# Editing a nanobody against holo-[acyl-carrier-protein] synthase

The target is a bacterial holo-[acyl-carrier-protein] synthase.

Target sequence: MIVGVGLDLLDVARMERELRAGNGLADQLFTPREIEYCQSKRHPARHFAARFAAKEALFKALAIDAREGLRWREVEVVSGPSGDPSIRLHGKTNELAAQRGVDAIHLTLTHTRELAAANVVLQGRPADGSRLRDE

Starting nanobody, numbered sequentially along the chain: QVQLVESGGGLVQPGGSLRLSCAASGFSLKIDWMNWYRQVPGQGLEWVTSIENDDEIEYADSVKGRFTVSRDNPKSTVSLQMNSLKPEDTGVYYCMAETQGHSTILHWGQGTQVTVSS

The two are predicted to dock like this:
């Protein structure tokens, strides 16, 4: 069953301005692997924006309150063998997804020159405290 | 059918050691990460450790320095060496395998009981 859904849209130009500010923001938001991937692309800002949108969509799908501080690098967008993006969760964010009964994380990314979007669908069982995978 | 089977649980005195093992079978995709979780009595599920390879290992703060995870890819196994065990480590320990094809899929074992008690 679906246990969470998140969607985010981001202005690519805004992402580019924020990263250009030179305050270490990229290292705060992205893992080294994500930075290396995005910087290898013809238009890095588009790929950074898509990954940021993916993290936002994931946090929305888990219903994480942004006022409590978001663990940005705990949500890592990775490329599969065919180049399809997927999400790897780390640390406390990984723990929260498990507690929510998440069994699958589905990610779709897209971007234009101007916009990046991400949709996250969390599939699994609703957490009731006593059942992890039992039928 | 994919399967994860944990073993090595048991009863141990405080300060003792245990070694857990998890055997994976039936996977058609590469397993990207192996994970250990535990369910401590009166608490929710708690993440313990994750391993991709020898250079990509993560531990929860509560176990860092006491627990060591290792992975043998040819045998499709992950092991958890637990040293300096405390009563608060008591719980059911679950293995979880992550595959990251088109989506991230999480596969869970059935769990093994660890009891740390005088």

All structures and binding effects here are computed predictions that experiments would have to confirm.

## CDR2 and CDR3

The first variant carries Asp54Tyr in the nanobody's CDR2, and its predicted effect is strongly negative. Neither the aspartate nor the tyrosine keeps a steady contact with the target, so the contacts don't explain the drop. The starting design remains the incumbent, the best design so far and the base for each new variant.

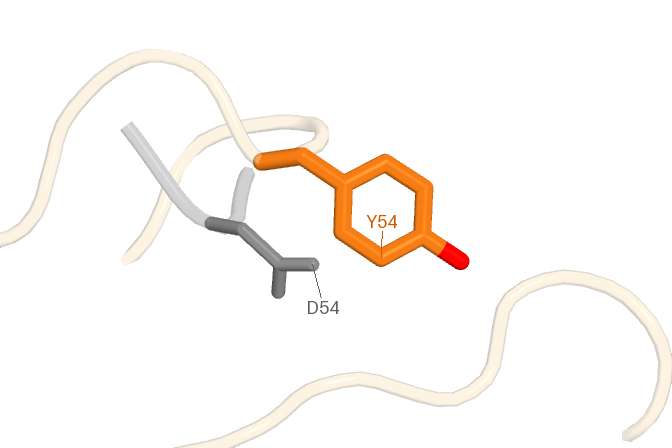
Asp54Tyr, with the old side chain gray and the new one orange; target residues, blue in the close-ups, are too distant to appear here. Only one of the repeated predictions is pictured each time, with dashes for its possible hydrogen bonds; only those that persist from model to model count as bonds in the text.

Gln100Asn and Ser103Tyr, both in CDR3, together score far below the incumbent. Gln100 only grazes the target, whereas Asn100 hydrogen bonds to the target's Ser86. Ser103 hydrogen bonds to the target's His106, and Tyr103 gives that up, resting against His106 and Ala104. A bulky ring may suit this spot less than a small hydroxyl side chain, though the edits aren't tested separately.

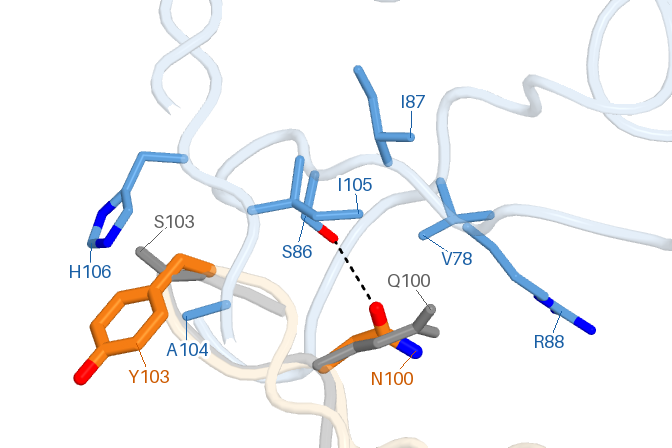
Gln100Asn and Ser103Tyr, with target residues including Ser86, Ala104 and His106.

With Glu98Lys and Gly101Gln in CDR3, predicted affinity decreases sharply. The original residues only brush the target, Glu98 at Arg88 and Gly101 at Ser86, yet the variant cannot be placed with confidence. Lysine could repel that arginine, or the loop could need glycine's flexibility.

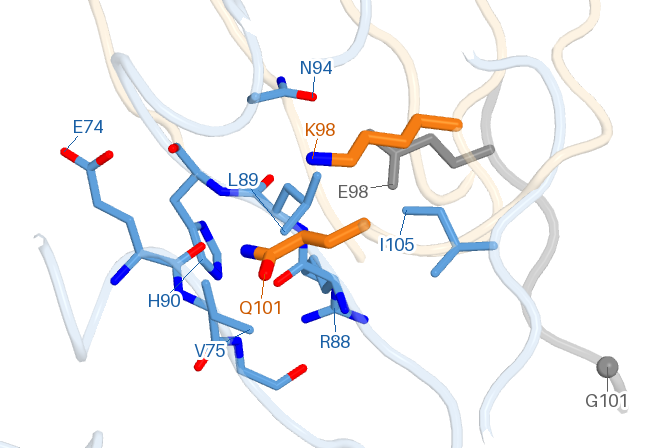
The Glu98Lys and Gly101Gln variant laid onto the incumbent's pose, with target residues including Glu76, Arg88 and Asn94.

The CDR2 pair Glu56Trp and Glu58Asn is predicted to be harmless, scoring about level with the incumbent. Trp56 trades a salt bridge with the target's Arg33 for packing against Arg33 and His90, while Asn58 loses the glutamate's hydrogen bond to His90. Elsewhere, the nanobody's Trp33 gains a hydrogen bond to the target's Leu89 backbone, and its Gln100 settles against Val78. Gains and losses plausibly cancel, and neither edit is kept.

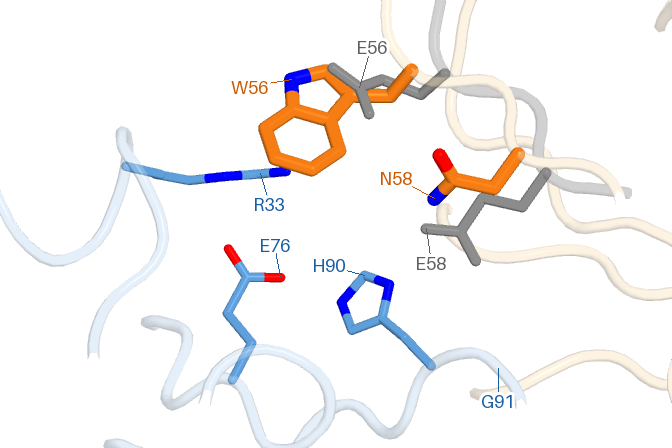
Glu56Trp and Glu58Asn beside the target's Arg33, Glu76, His90 and Gly91.

Combining Ser103Trp with Thr104Gly in CDR3 makes the modelled interaction much weaker. In the incumbent, Ser103 bonds to the target's His106, while Thr104 hydrogen bonds to the Ile87 backbone and pairs its own backbone with that of Ile105. The variant has no reliable placement. Tryptophan may crowd the site, and glycine may loosen a segment that lies along a target strand.

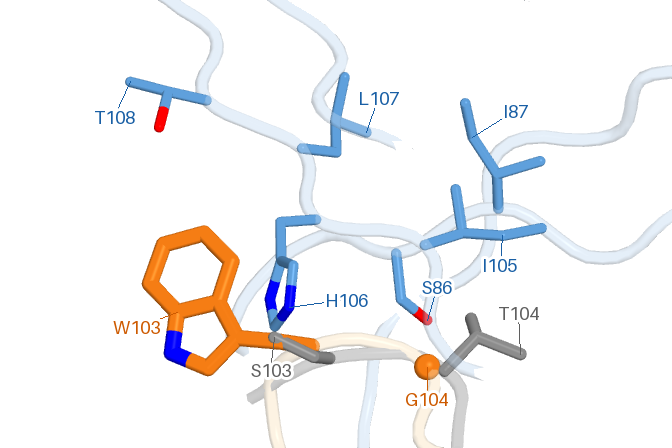
Ser103Trp and Thr104Gly, with target residues including Ile87, Ile105 and His106.

## Around the target's Arg88 and His90

Trp33Asp, in CDR1, is predicted to be very harmful. The tryptophan lies against the target's Arg88 and His90, and with aspartate the binding arrangement becomes uncertain. A negative charge might seem a good match for arginine, but this isolated edit suggests that the broad aromatic surface is worth more.

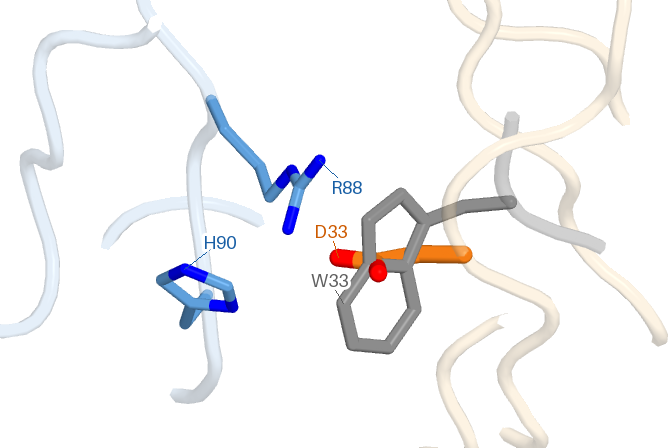
Trp33Asp next to the target's Arg88 and His90.

Glu58Tyr in CDR2 with Gln100Ser in CDR3 scores far below the incumbent. Tyrosine replaces a glutamate that both touches and hydrogen bonds to the target's His90, and serine shortens a side chain already making only faint contact. No convincing complex emerges, so the responsibility of each edit is unclear.

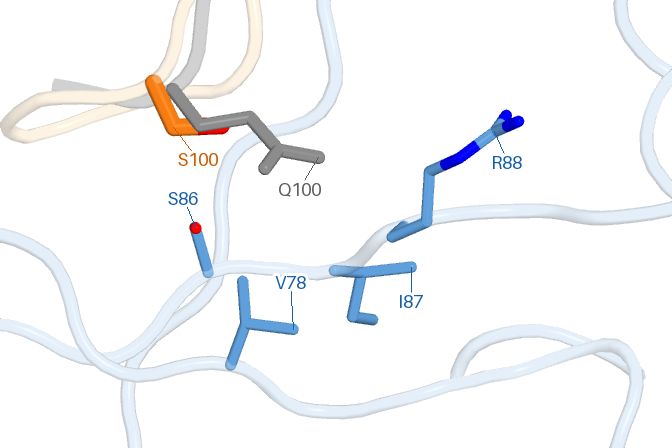
Gln100Ser near the target's Val78, Ser86, Ile87 and Arg88.

At the same positions, Glu58His and Gln100Leu have a negative predicted effect. Leu100 finds a hydrophobic partner in the target's Val78, but His58 holds no lasting contact. The nanobody's Glu98 also gains a hydrogen bond to the target's Asn94, while framework Tyr37 loses its packing against Ala98. The new contacts apparently don't make up for those surrendered.

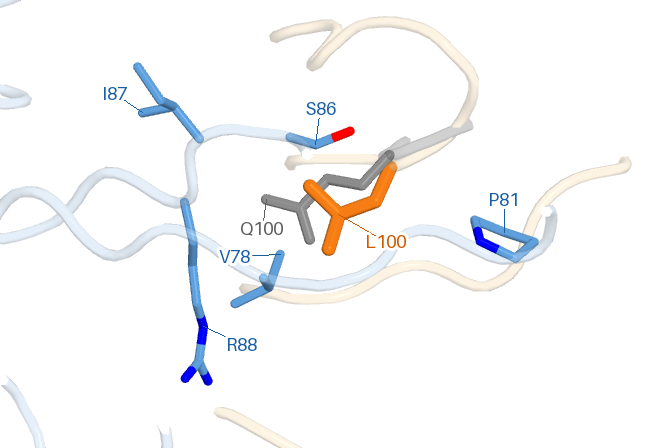
Gln100Leu, with target residues including Val78, Pro81 and Ser86.

Glu52Asp shortens a CDR2 side chain by one carbon, and predicted affinity decreases steeply. Glu52 forms salt bridges with the target's Arg33 and Arg88, whereas the aspartate variant finds no dependable fit. Since the charge is unchanged, the likely problem is reach: the carboxylate has to extend far enough to meet both arginines.

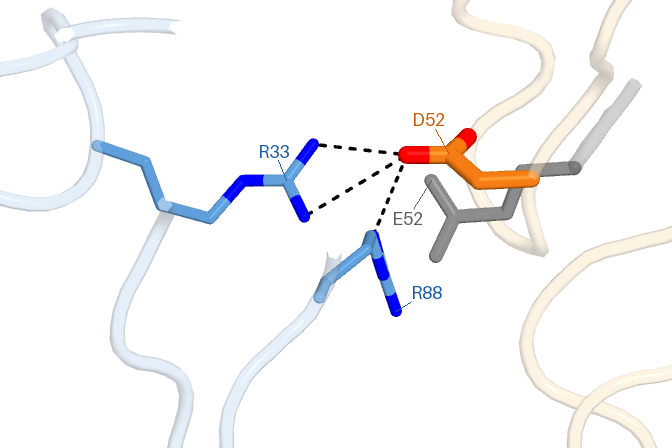
Glu52Asp with the target's Arg33 and Arg88.

## CDR3 and CDR1 along the target's strands

Pairing Gln100Asn with Leu106Phe in CDR3 gives a positive predicted effect. Asn100 rests against the target's Val78, which glutamine only grazed. Phe106 keeps leucine's backbone hydrogen bond and packing with the target's Asp103, and extends that packing to Val102 and Ile105. The larger ring plausibly covers this nonpolar patch better, though neither edit is tested alone. Both are carried forward in the new incumbent.

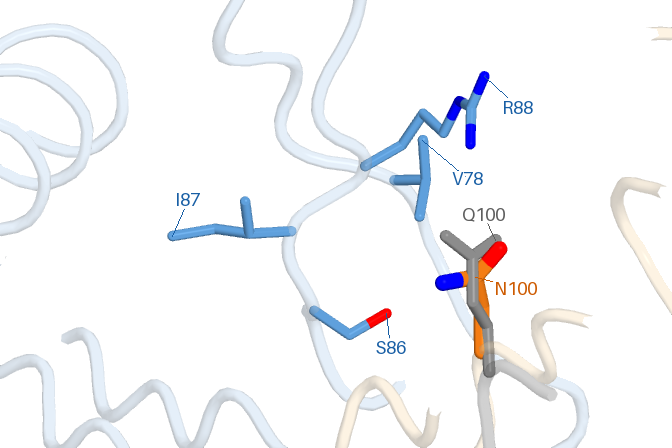
Gln100Asn beside the target's Val78, Ser86, Ile87 and Arg88.

Glu58Asn in CDR2 and Gly101Lys in CDR3 together score far below this incumbent. Asn58 again loses the hydrogen bond to the target's His90, and Lys101 only skims Asp84, forming no salt bridge. The nanobody's Asn100 gains a backbone hydrogen bond to the target's Ser86, while framework Gln39 loses contact with Ser130. Glu58Asn was tolerated alongside Trp56, so the lysine may be costly, or that tryptophan may have been compensating.

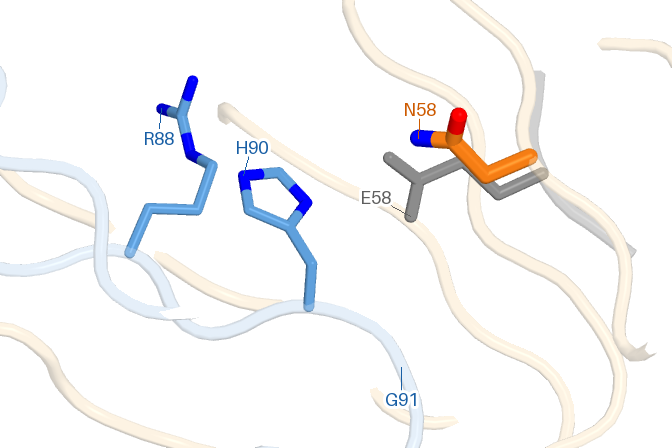
Glu58Asn near the target's Arg88, His90 and Gly91.

The modelled interaction gets far weaker with Trp33Glu in CDR1 and Ile105Leu in CDR3. The incumbent's Trp33 covers the target's Arg88 and His90, and its Ile105 sits against Ala104; the variant's position on the target is uncertain. The result echoes Trp33Asp and points to the missing ring, although the leucine may contribute.

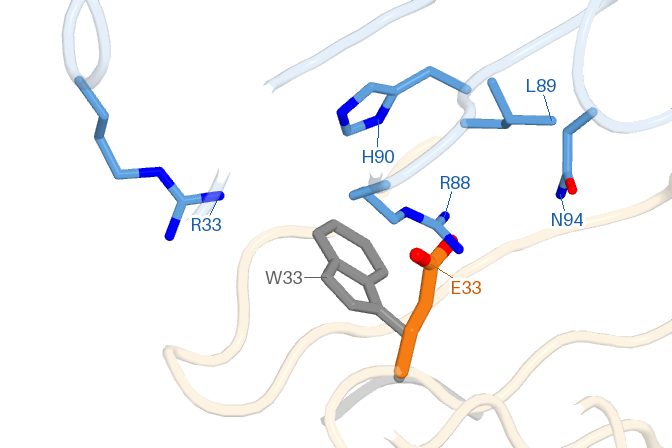
Trp33Glu laid onto the incumbent's pose, with target residues including Arg33, Arg88 and His90.

Asn35Asp in CDR1 plus Gly101Ala in CDR3 is predicted to be very harmful. Both original residues touch the target only lightly, Asn35 at Arg88 and Asn94, and Gly101 around Pro81 and Asp84. These slight contacts don't explain why the variant lacks a trustworthy placement. The glycine may help the loop turn, but every replacement so far has come with another edit.

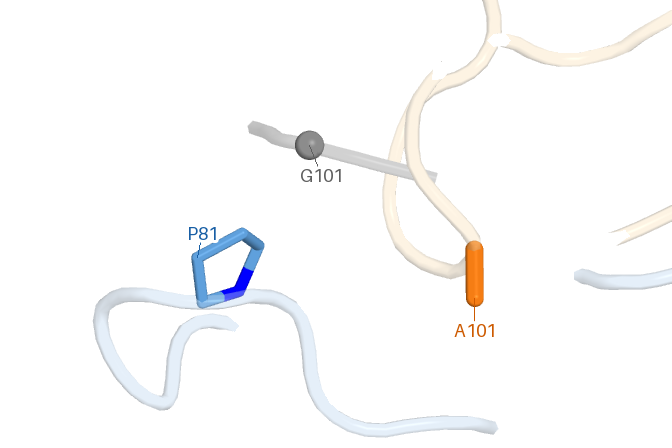
Gly101Ala laid onto the incumbent's pose, near the target's Pro81.

For Asn35Thr in CDR1 with His102Asp in CDR3, the predicted effect is strongly negative. His102 hydrogen bonds to the target's Asp84, so an aspartate there would set one negative charge against another. That repulsion is only an inference, because the complex is not confidently modelled and the lightly engaged Asn35 changes too.

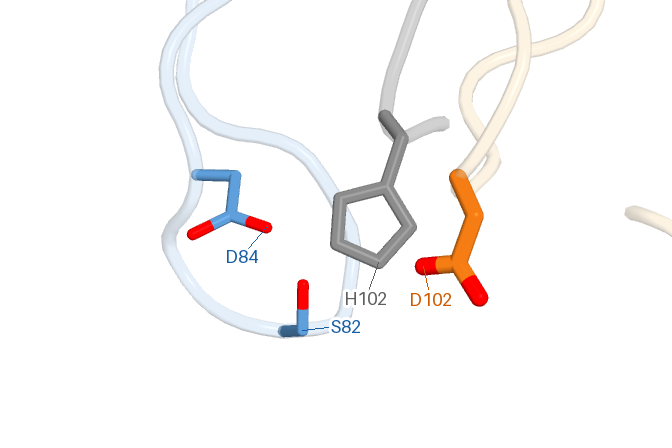
His102Asp laid onto the incumbent's pose, beside the target's Ser82 and Asp84.

Phe106Tyr adds just a hydroxyl group to CDR3, and predicted affinity decreases greatly. Phenylalanine nestles against the target's Val102, Asp103 and Ile105, while tyrosine leaves the nanobody without a well-defined position. The patch accepts leucine and phenylalanine, both nonpolar, and may lack the room or the hydrogen-bond partner that a hydroxyl needs.

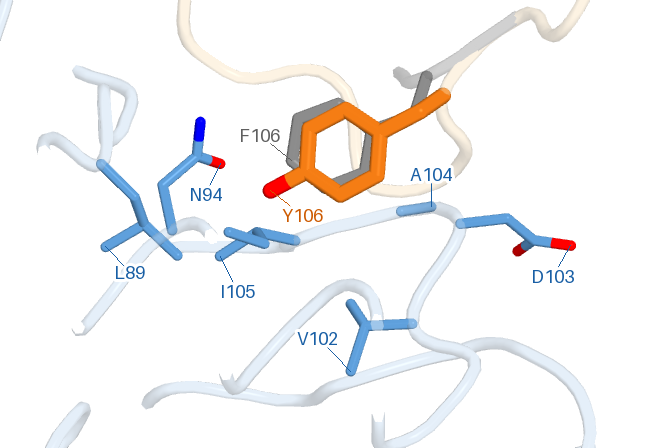
Phe106Tyr laid onto the incumbent's pose, with target residues including Val102, Asp103 and Ile105.

## The target's Leu89 to Asn94 stretch

Glu98Gln, in CDR3, makes the modelled interaction much stronger. In the incumbent, Glu98 forms a salt bridge with the target's Arg88. Gln98 instead lies against Leu89 and hydrogen bonds to its backbone and to Asn94. An amide can donate hydrogen bonds as well as accept them, which may suit this site better than a charge.

Other nanobody residues gain hydrogen bonds too: Trp33 to the target's Leu89 backbone, Asn35 to Asn94, and Tyr37 to the Asn94 backbone. Framework Gln39 and Leu45 lose contacts with the target's Ser130 and Gly129, respectively. This variant becomes the incumbent.

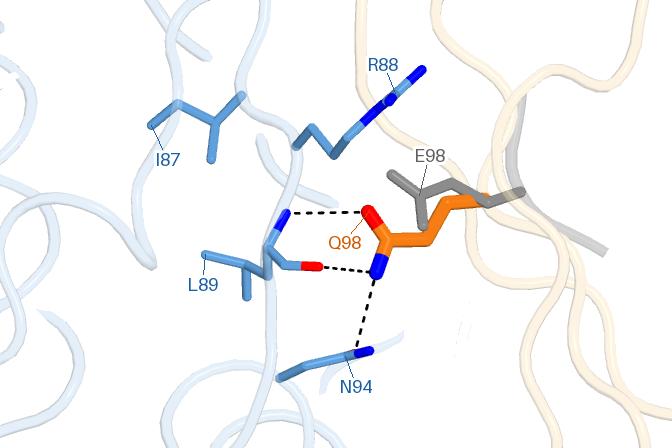
Glu98Gln among the target's Ile87, Arg88, Leu89 and Asn94.

Glu58Leu, in CDR2, scores far below the new incumbent. Leucine cannot make the glutamate's hydrogen bond to the target's His90 and hardly reaches that residue. In the framework, Tyr37 loses a hydrogen bond to the target's Glu95 backbone, and Leu45 comes away from Leu132. As a lone edit, this is the clearest sign that the His90 contact matters, and it is not kept.

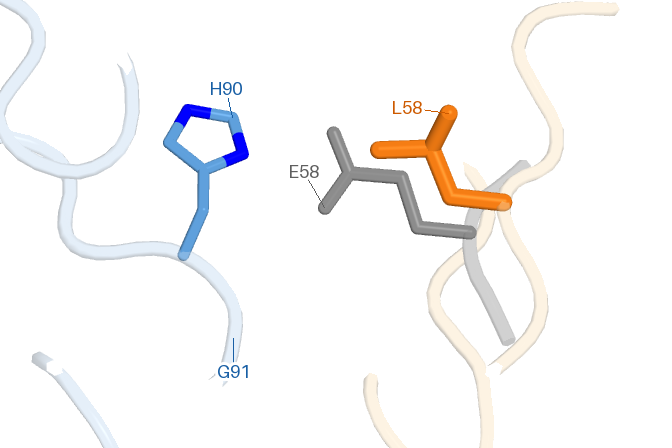
Glu58Leu next to the target's His90 and Gly91.

## What this target wants from a binder

The best design carries Glu98Gln, Gln100Asn and Leu106Phe. It scores far above the starting nanobody, and its interface is predicted with confidence.

Final sequence: QVQLVESGGGLVQPGGSLRLSCAASGFSLKIDWMNWYRQVPGQGLEWVTSIENDDEIEYADSVKGRFTVSRDNPKSTVSLQMNSLKPEDTGVYYCMAQTNGHSTIFHWGQGTQVTVSS

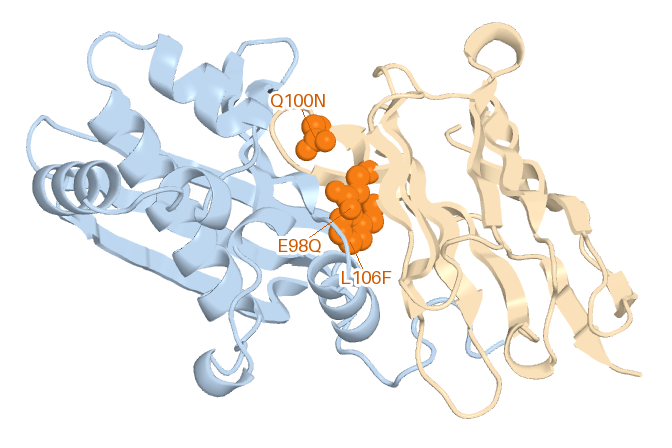
The final complex, with the target pale blue, the nanobody pale orange and the side chains changed from the start as orange spheres.

Around the target's Arg33, Arg88 and His90, the predictions favor a broad aromatic at nanobody position 33 and a full-length glutamate at 52. Glu58 is also worth keeping for its bond to His90; its replacement was neutral only alongside Trp56. At position 98, they favor a neutral amide that links the target's Leu89 and Asn94.

Along the target's strands, the favored CDR3 has a nonpolar ring at 106 and a compact asparagine at 100, which in the final model touches Val78 and bonds to Ser86 and the Ile87 backbone. His102, Ser103 and Thr104 supply further hydrogen bonds. Framework Tyr37, Leu45, Trp47 and Trp108 cover the target helix around Glu95 and Ala98, though none was edited.

The predictions argue against an acid at nanobody position 33, a shorter acid at 52, tyrosine at 54 or 106, and leucine at 58. Evidence from paired edits also advises caution over bulky rings at 103, aspartate at 102, lysine at 98, and replacing Asn35 or Gly101.